# Mutating a nanobody against the PC4 C-terminal domain protein

The target is transcriptional coactivator p15 (PC4) C-terminal domain-containing protein.

Target sequence: MEENETLHTSADLADSEASVGPFRTLDGDTYWKLGDPRSMRRVVVRKYRGQVLIDVREYYRDPGSGEELPGRKGISLTAKQFRALQSLLPDIEVALQQLSRGD

Starting nanobody, numbered sequentially like the target: QVQLQESGGGLVQAGDSLRLSCAASGRTDEINTMGWFRQAPGKEREFVAGINLDGSKTHYADFVKGRFTISRDNVKNTVYLQMNSLKPEDTAVYYCAALEDPMILRLPEDYDYWGQGTQVTVSS

Co-folded model of the target and the binder:
């Protein structure tokens, strides 16, 4: 068991959020799954031009190769932008709860 | 805006090599990812190869099988496709494409800028 390299085993995302990562891309970048079984969405941490980016994006399986490839629906954040997002999560959670209860 | 101009296409025999070039001009600071697509008669445009801004990541379509190499020169704002061991099946119009997104995307509709294309014809 490669415990230091992998925190989770692969898991079926359809009915469970038990194994969401980390995993590795073919390029060796670390990623996690955002557990939507009908849409393959990932958070990928990668190096770009000497900086770290956090990419949140939809992926798809190429029918010809079977590879999981990034799609157009996504965005790359700098580390600074990601930390700004992190600081906003409590306020976003309040808004989320209000809409989820909202009738 | 951004203009892309391909060059280096032509008629060659199977087994030959060609080097395609794509010069970018205009607002080139808006470009991150560049790539090559191709379109054979009666077929849809398909991904060949892509490269990110600093060249640290490259992606190739499976049919390339190590025969093609993408590279870029950011001083010249030019991307290259070295095509070796050409086959008649490689006959197509080759298009340069560019994208502001830093990810190397594979679908034609994902790309923001396109060249006019250069014809590559490989005879048996």
């Amino acid at each position: 068991m490669e415990e230091n390299e992998t925190l989770h085993t692969s898991a079926d995302l359809a009915d469970s959020e038990a194994s969401v990562g980390p995993f590795r891309t073919l390029d060796g970048d670390t990623y996690w799954k955002l557990g939507d079984p009908r849409s393959m969405r990932r958070v990928v941490v990668r190096k770009y031009r000497g900086q770290v980016l956090i990419d949140v994006r939809e992926y798809y399986r190429d029918p010809g190769s079977g590879e999981e490839l990034p799609g157009r629906k996504g965005i790359s954040l700098t580390a600074k932008q990601f930390r700004a997002l992190q600081s906003l999560l409590p306020d976003i959670e309040v808004a989320l709860q209000q809409l989820s209860r909202g009738d | 805006q951004v203009q892309l101009q391909e060059s280096g296409g032509g008629l060659v025999q199977a087994g030959d090599s060609l080097r395609l070039s794509c010069a970018a001009s205009g607002r080139t600071d808006e470009i991150n990812t560049m790539g090559w697509f191709r379109q054979a008669p009666g077929k849809e445009r398909e991904f060949v190869a892509g490269i990110n801004l600093d060249g640290s990541k490259t992606h190739y379509a499976d049919f390339v099988k190590g025969r093609f190499t993408i590279s870029r020169d950011n001083v010249k704002n030019t991307v290259y496709l070295q095509m070796n061991s050409l086959k008649p099946e490689d006959t197509a119009v080759y298009y340069c494409a560019a994208l502001e997104d830093p990810m190397i995307l594979r679908l034609p509709e994902d790309y923001d800028y396109w060249g006019q294309g250069t014809q590559v014809t490989v005879s048996s």

Every structure and binding outcome here is computed, not measured.

## D101→W + R106→F

In the binder's CDR3, D101 forms a salt bridge with target R57 near target D55, while R106 rests on target L69. The predicted call: worse. No reliable pose emerges. Losing the bridge may matter, as may the added aromatic bulk.

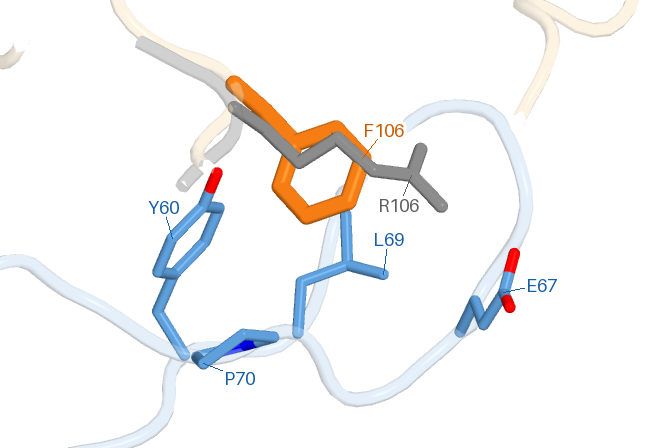
R106→F near target Y60, E67 and L69, with the old side chain gray, the new one orange and target residues blue. Dashes in these pictures mark polar contacts in a single prediction; the description keeps to bonds found in a majority of the models.

## L53→F + K57→R

In CDR2, L53 lies against target Y48 and R49. Binder K57 touches target D27 and pairs with D29, close to the positive R46. This mutant is flagged as probably tighter than the starting design, and becomes the running best.

F53 keeps leucine's partners, while arginine bridges both target aspartates, plausibly through its broader charged group. Binder N32 and N52 also gain contacts around target Y48. Neither mutation is isolated here.

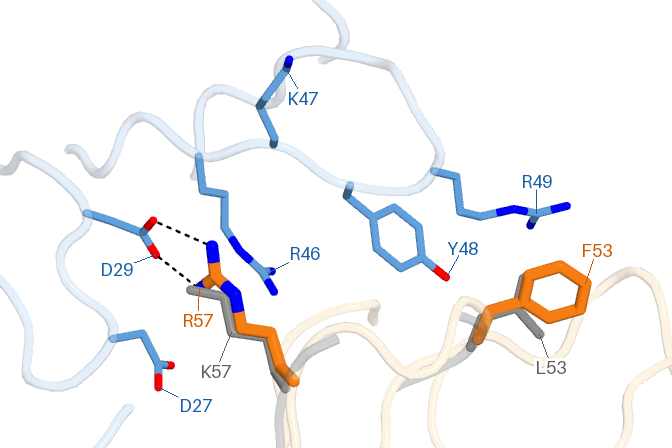
L53→F + K57→R beside target D27, D29, Y48 and R49.

## R57→A

Alanine replaces the binder arginine that bridges target D27 and D29. In this model, the binder appears worse at binding. A57 hardly reaches the target, and backbone hydrogen bonds from binder N32 and P102 disappear. The arginine likely helps seat the surrounding interface too.

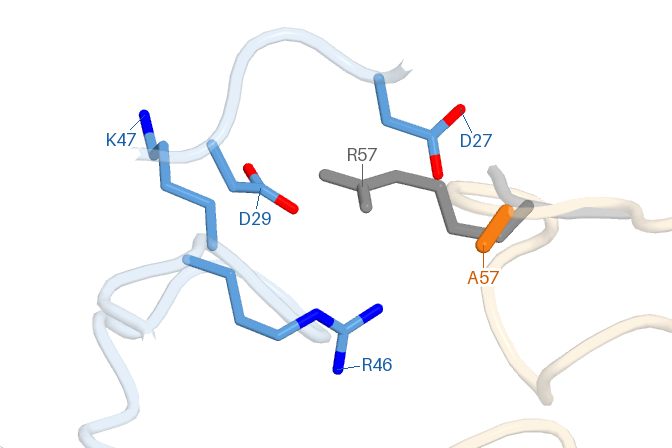
R57→A near target D27, D29 and R46.

## R57→V + E109→K

Binder R57 pairs with the target aspartates, and CDR3's E109 makes a backbone hydrogen bond to target R72. The thing to know is that these mutations weaken the predicted interaction. V57 only grazes target D27, and K109 only grazes R72. The lost salt bridges could suffice to explain it.

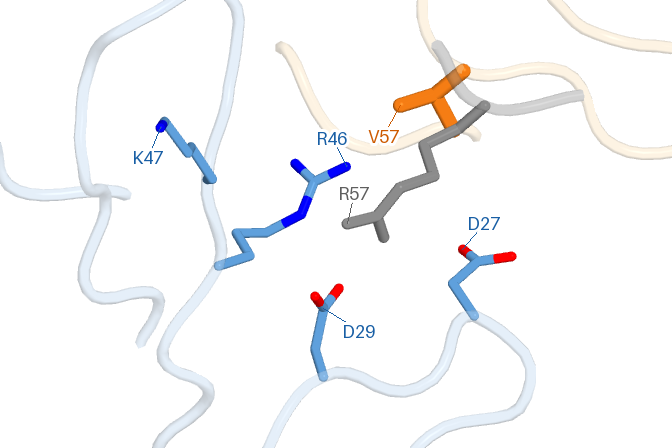
R57→V near target D27, D29 and R46.

## N32→V + D54→Y

CDR1's N32 hydrogen-bonds to target Y48 and R49, while CDR2's D54 bonds to the backbone of that R49. With these mutations, modelled binding weakens sharply, and no dependable pose remains. Valine's side chain cannot hydrogen-bond and tyrosine is much larger than aspartate, so either could be responsible.

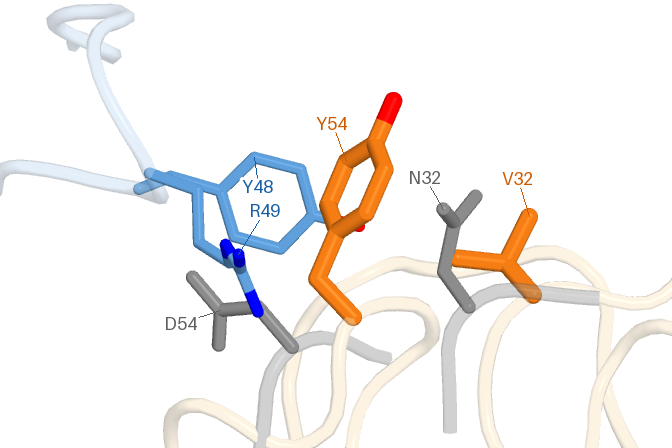
N32→V + D54→Y beside target Y48 and R49.

## M103→E + L105→V

In CDR3, M103 nestles among target R46, D55, R57 and P70, and L105 covers target P70, G71 and R72. Status: predicted affinity greatly diminished versus the running best. The model cannot place the binder confidently. Glutamate may bury a charge near target D55, and valine may be too short to replace leucine.

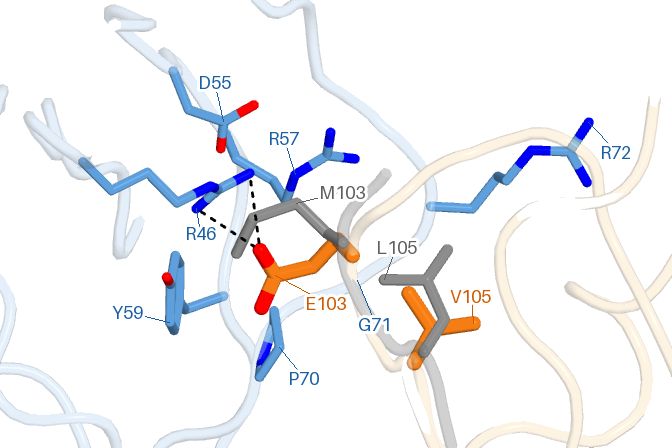
M103→E + L105→V among target R46, D55, R57, P70 and R72.

## N52→Y + D54→A

In CDR2, N52 touches target Y48, and D54 bonds to the backbone of target R49. The computed call: far worse. Y52 gains a hydrogen bond to target R46, but A54 loses the backbone bond, and binder F53 loses its hold on target Y48 and R49. One new bond apparently cannot repay the disturbance to this loop.

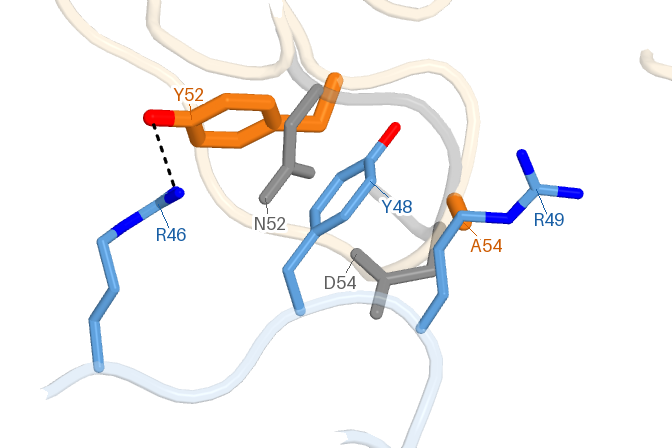
N52→Y + D54→A beside target R46, Y48 and R49.

## D54→S + R57→K

Binder D54 holds the target's R49 backbone, and binder R57 bridges target D27 and D29. This pair is flagged as probably much looser than the running best. No trustworthy pose results. Since the starting design docked with K57, suspicion falls more on losing D54.

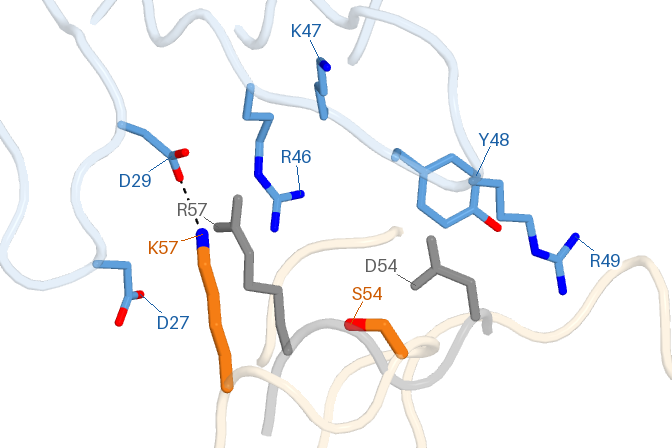
D54→S + R57→K near target D27, D29 and R49.

## M103→R

Binder M103 sits among target R46, D55, R57 and P70. In this model, arginine here appears to leave the binder worse at binding. It gains a salt bridge to target D55 and a hydrogen bond to Y59, but sits close to the positive R46 and R57. Neighbouring contacts to target Y48 are also lost. Repulsion probably outweighs the new bonds.

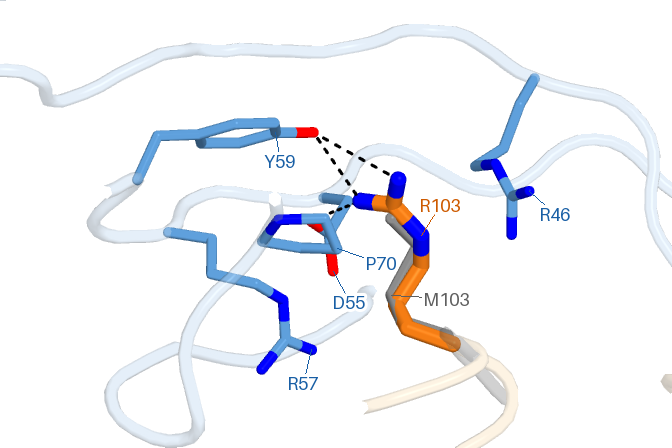
M103→R among target R46, D55, R57 and Y59.

## F53→L + M103→F

Binder F53 leans on target Y48 and R49, and M103 fills the site beside target D55. The point to note is that predicted binding stays about the same, and the running best stands. L53 makes little contact, while F103 keeps methionine's partners and adds target V44. The site seems to accept another uncharged, hydrophobic side chain, although opposing effects could be cancelling.

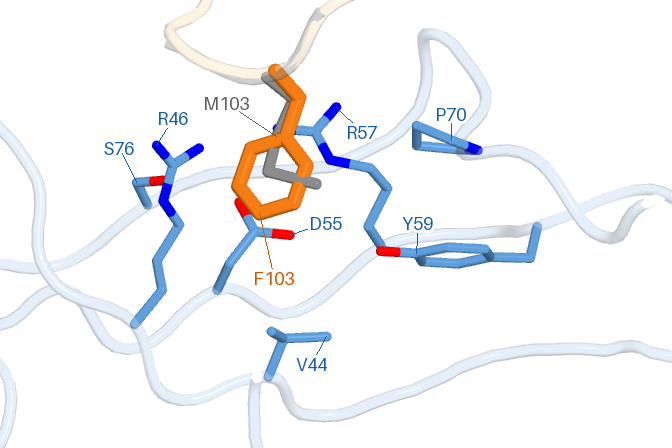
M103→F among target V44, R46, D55, R57 and P70.

## F53→W + R106→M

Binder F53 contacts target Y48 and R49, and R106 lies along target L69. With these mutations, modelled binding holds steady, and neither is kept. W53 retains only target R49, and binder H59 loses its bond to target D27. M106 still meets target L69, suggesting that this contact needs a flexible chain more than a charge.

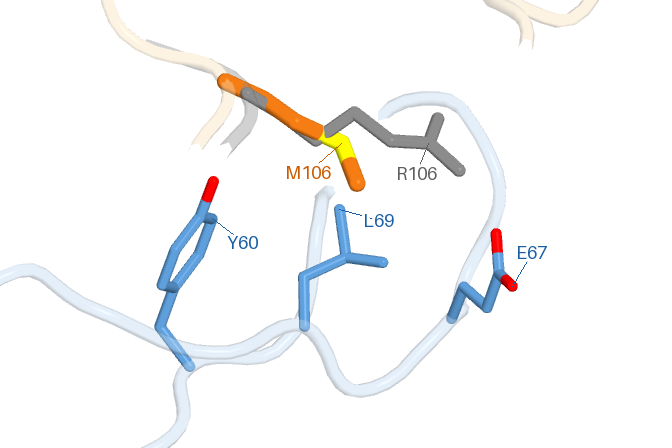
R106→M near target Y60, E67 and L69.

## D101→Q + R106→W

Binder D101 pairs with target R57, and R106 touches target L69. Status: expected affinity diminished versus the running best. Q101 hydrogen-bonds to target R57 and the R72 backbone, and W106 keeps L69. However, the salt bridge goes, as do backbone bonds involving binder N32 and D54. Neutral bonds may be a poor substitute for the charge pair, or tryptophan may shift the loop.

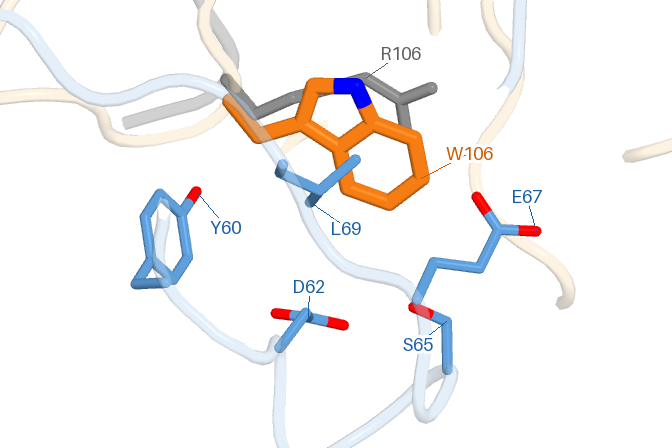
R106→W near target Y60, E67 and L69.

## D110→N

CDR3's D110 only brushes target R72 in the running best. The predicted call: worse. N110 brushes it too, so the contacts do not explain the result. A longer-range attraction to the arginine may have been lost.

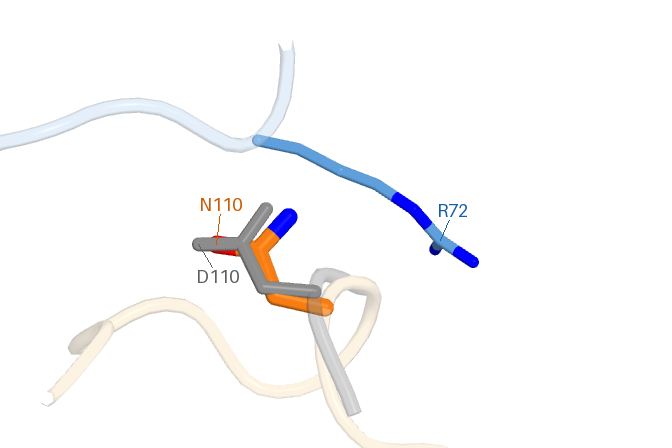
D110→N beside target R72.

## F53→E + R57→H

Binder F53 rests against target Y48 and R49, and binder R57 bridges target D27 and D29. This mutant is flagged as probably looser than the running best. E53 gains a salt bridge to target R49, and H57 hydrogen-bonds to target D29 and R46. Mostly neutral histidine likely cannot replace arginine's charge pairs, and the backbone bonds of binder N32 and P102 vanish again.

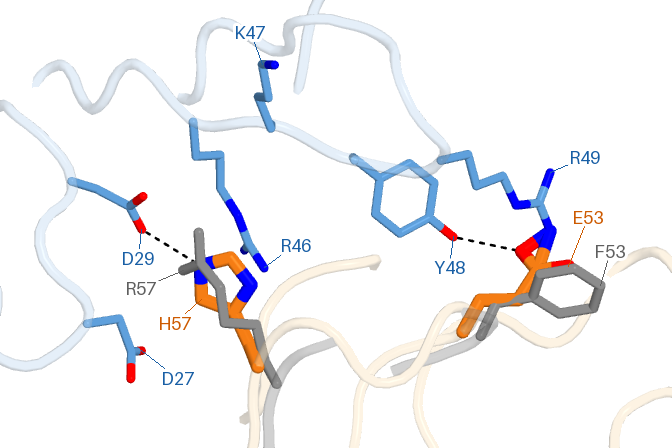
F53→E + R57→H near target D27, D29, R46 and R49.

## M103→F + L105→R

Binder M103 occupies the site beside target D55, and L105 spans target P70 to R72. In this model, the mutant appears far worse at binding, with no credible pose. F103 was tolerated earlier, so R105 is the likelier cause, perhaps because it brings positive charge next to target R72.

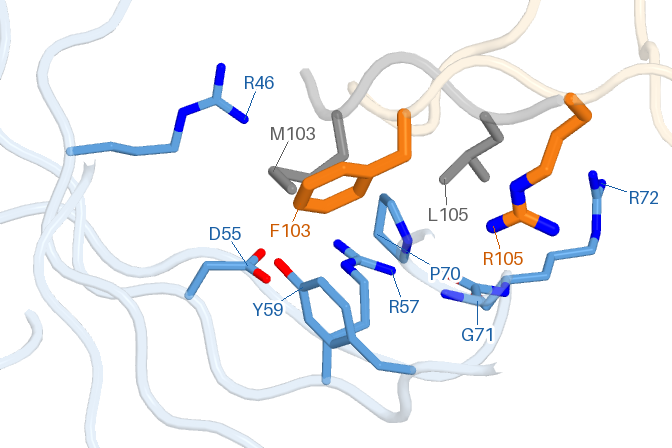
M103→F + L105→R among target D55, P70, G71 and R72.

## L107→R

CDR3's L107 sits against target Y60. The thing to know is that arginine strengthens the predicted interaction, making this the running best.

R107 keeps the same partner, and arginine can lie favourably against an aromatic ring. Elsewhere, binder N52 gains a hydrogen bond to target R46, while N32, F53 and M103 lose some contact. These mixed shifts leave the cause uncertain.

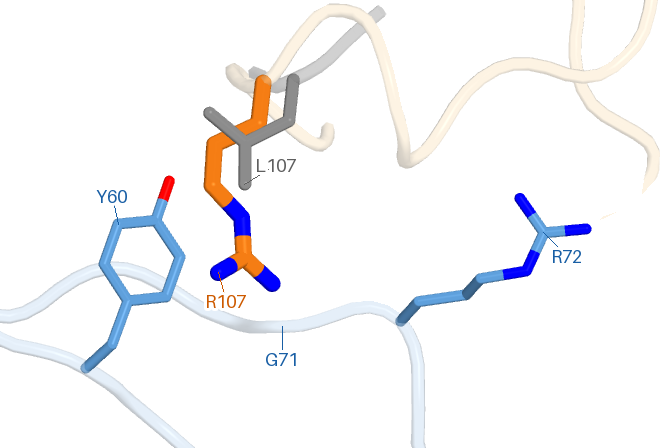
L107→R near target Y60, G71 and R72.

## N52→E + F53→L

Binder N52 now hydrogen-bonds to target R46 and touches Y48, while F53 contacts target R49. With these mutations, modelled binding improves, and both are carried forward.

E52 forms a salt bridge with target R46, and L53 barely meets the target. Binder D101 also no longer sits close to the like-charged target D55. The new bridge is the likely benefit, since F53→L brought no gain in its earlier pairing.

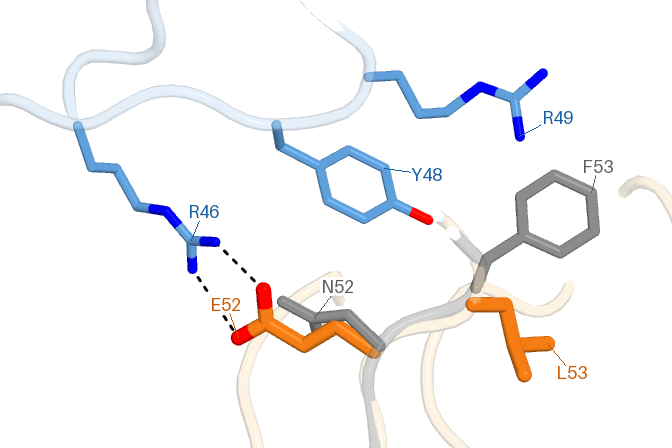
N52→E + F53→L beside target R46, Y48 and R49.

## R57→S + E109→W

Binder R57 still bridges target D27 and D29, while E109 now only skims target R72. Status: predicted affinity diminished versus the running best. S57 keeps a hydrogen bond to target D27 but no salt bridge, and W109 adds little contact. The lost charge is again the probable cause.

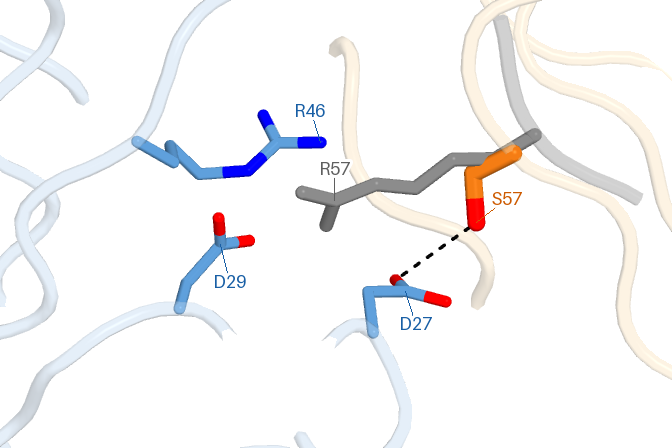
R57→S near target D27, D29 and R46.

## The best design

The best design carries N52→E + K57→R + L107→R, with position 53 back to leucine. It has a confidently modelled interface and is predicted to bind far better than the start.

Final sequence: QVQLQESGGGLVQAGDSLRLSCAASGRTDEINTMGWFRQAPGKEREFVAGIELDGSRTHYADFVKGRFTISRDNVKNTVYLQMNSLKPEDTAVYYCAALEDPMILRRPEDYDYWGQGTQVTVSS

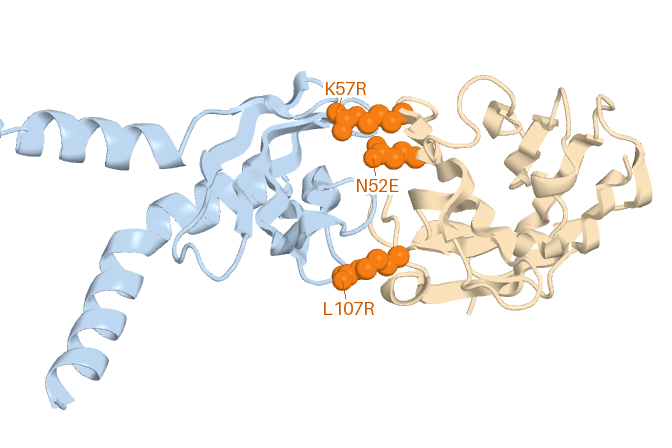
The final complex, with the target pale blue, the binder pale orange and side chains that differ from the start as orange spheres.

## What this target wants

The predictions favor matched charges in CDR2: arginine at binder position 57 for target D27 and D29, and glutamate at 52 for target R46. Binder H59 adds a hydrogen bond to target D27. Around target Y48 and R49, they favor keeping the small, polar binder residues N32 and D54, although neither was changed alone. Position 53 is more forgiving, accepting leucine, phenylalanine or tryptophan.

In CDR3, they favor hydrophobic side chains near target P70: methionine or perhaps phenylalanine at 103, and leucine at 105. Binder P102 sits against target Y48, R107 suits target Y60, and a flexible chain at 106 covers target L69. Aspartates are worth keeping at 101, facing target R57, and at 110 and 112, facing target R72.

The predictions argue against uncharged residues at binder position 57, charges at 103, arginine at 105 and replacing D54. Large aromatics at 101 or 106 are also suspect. A new hydrogen bond or salt bridge is no guarantee of better predicted binding when established contacts are lost with it.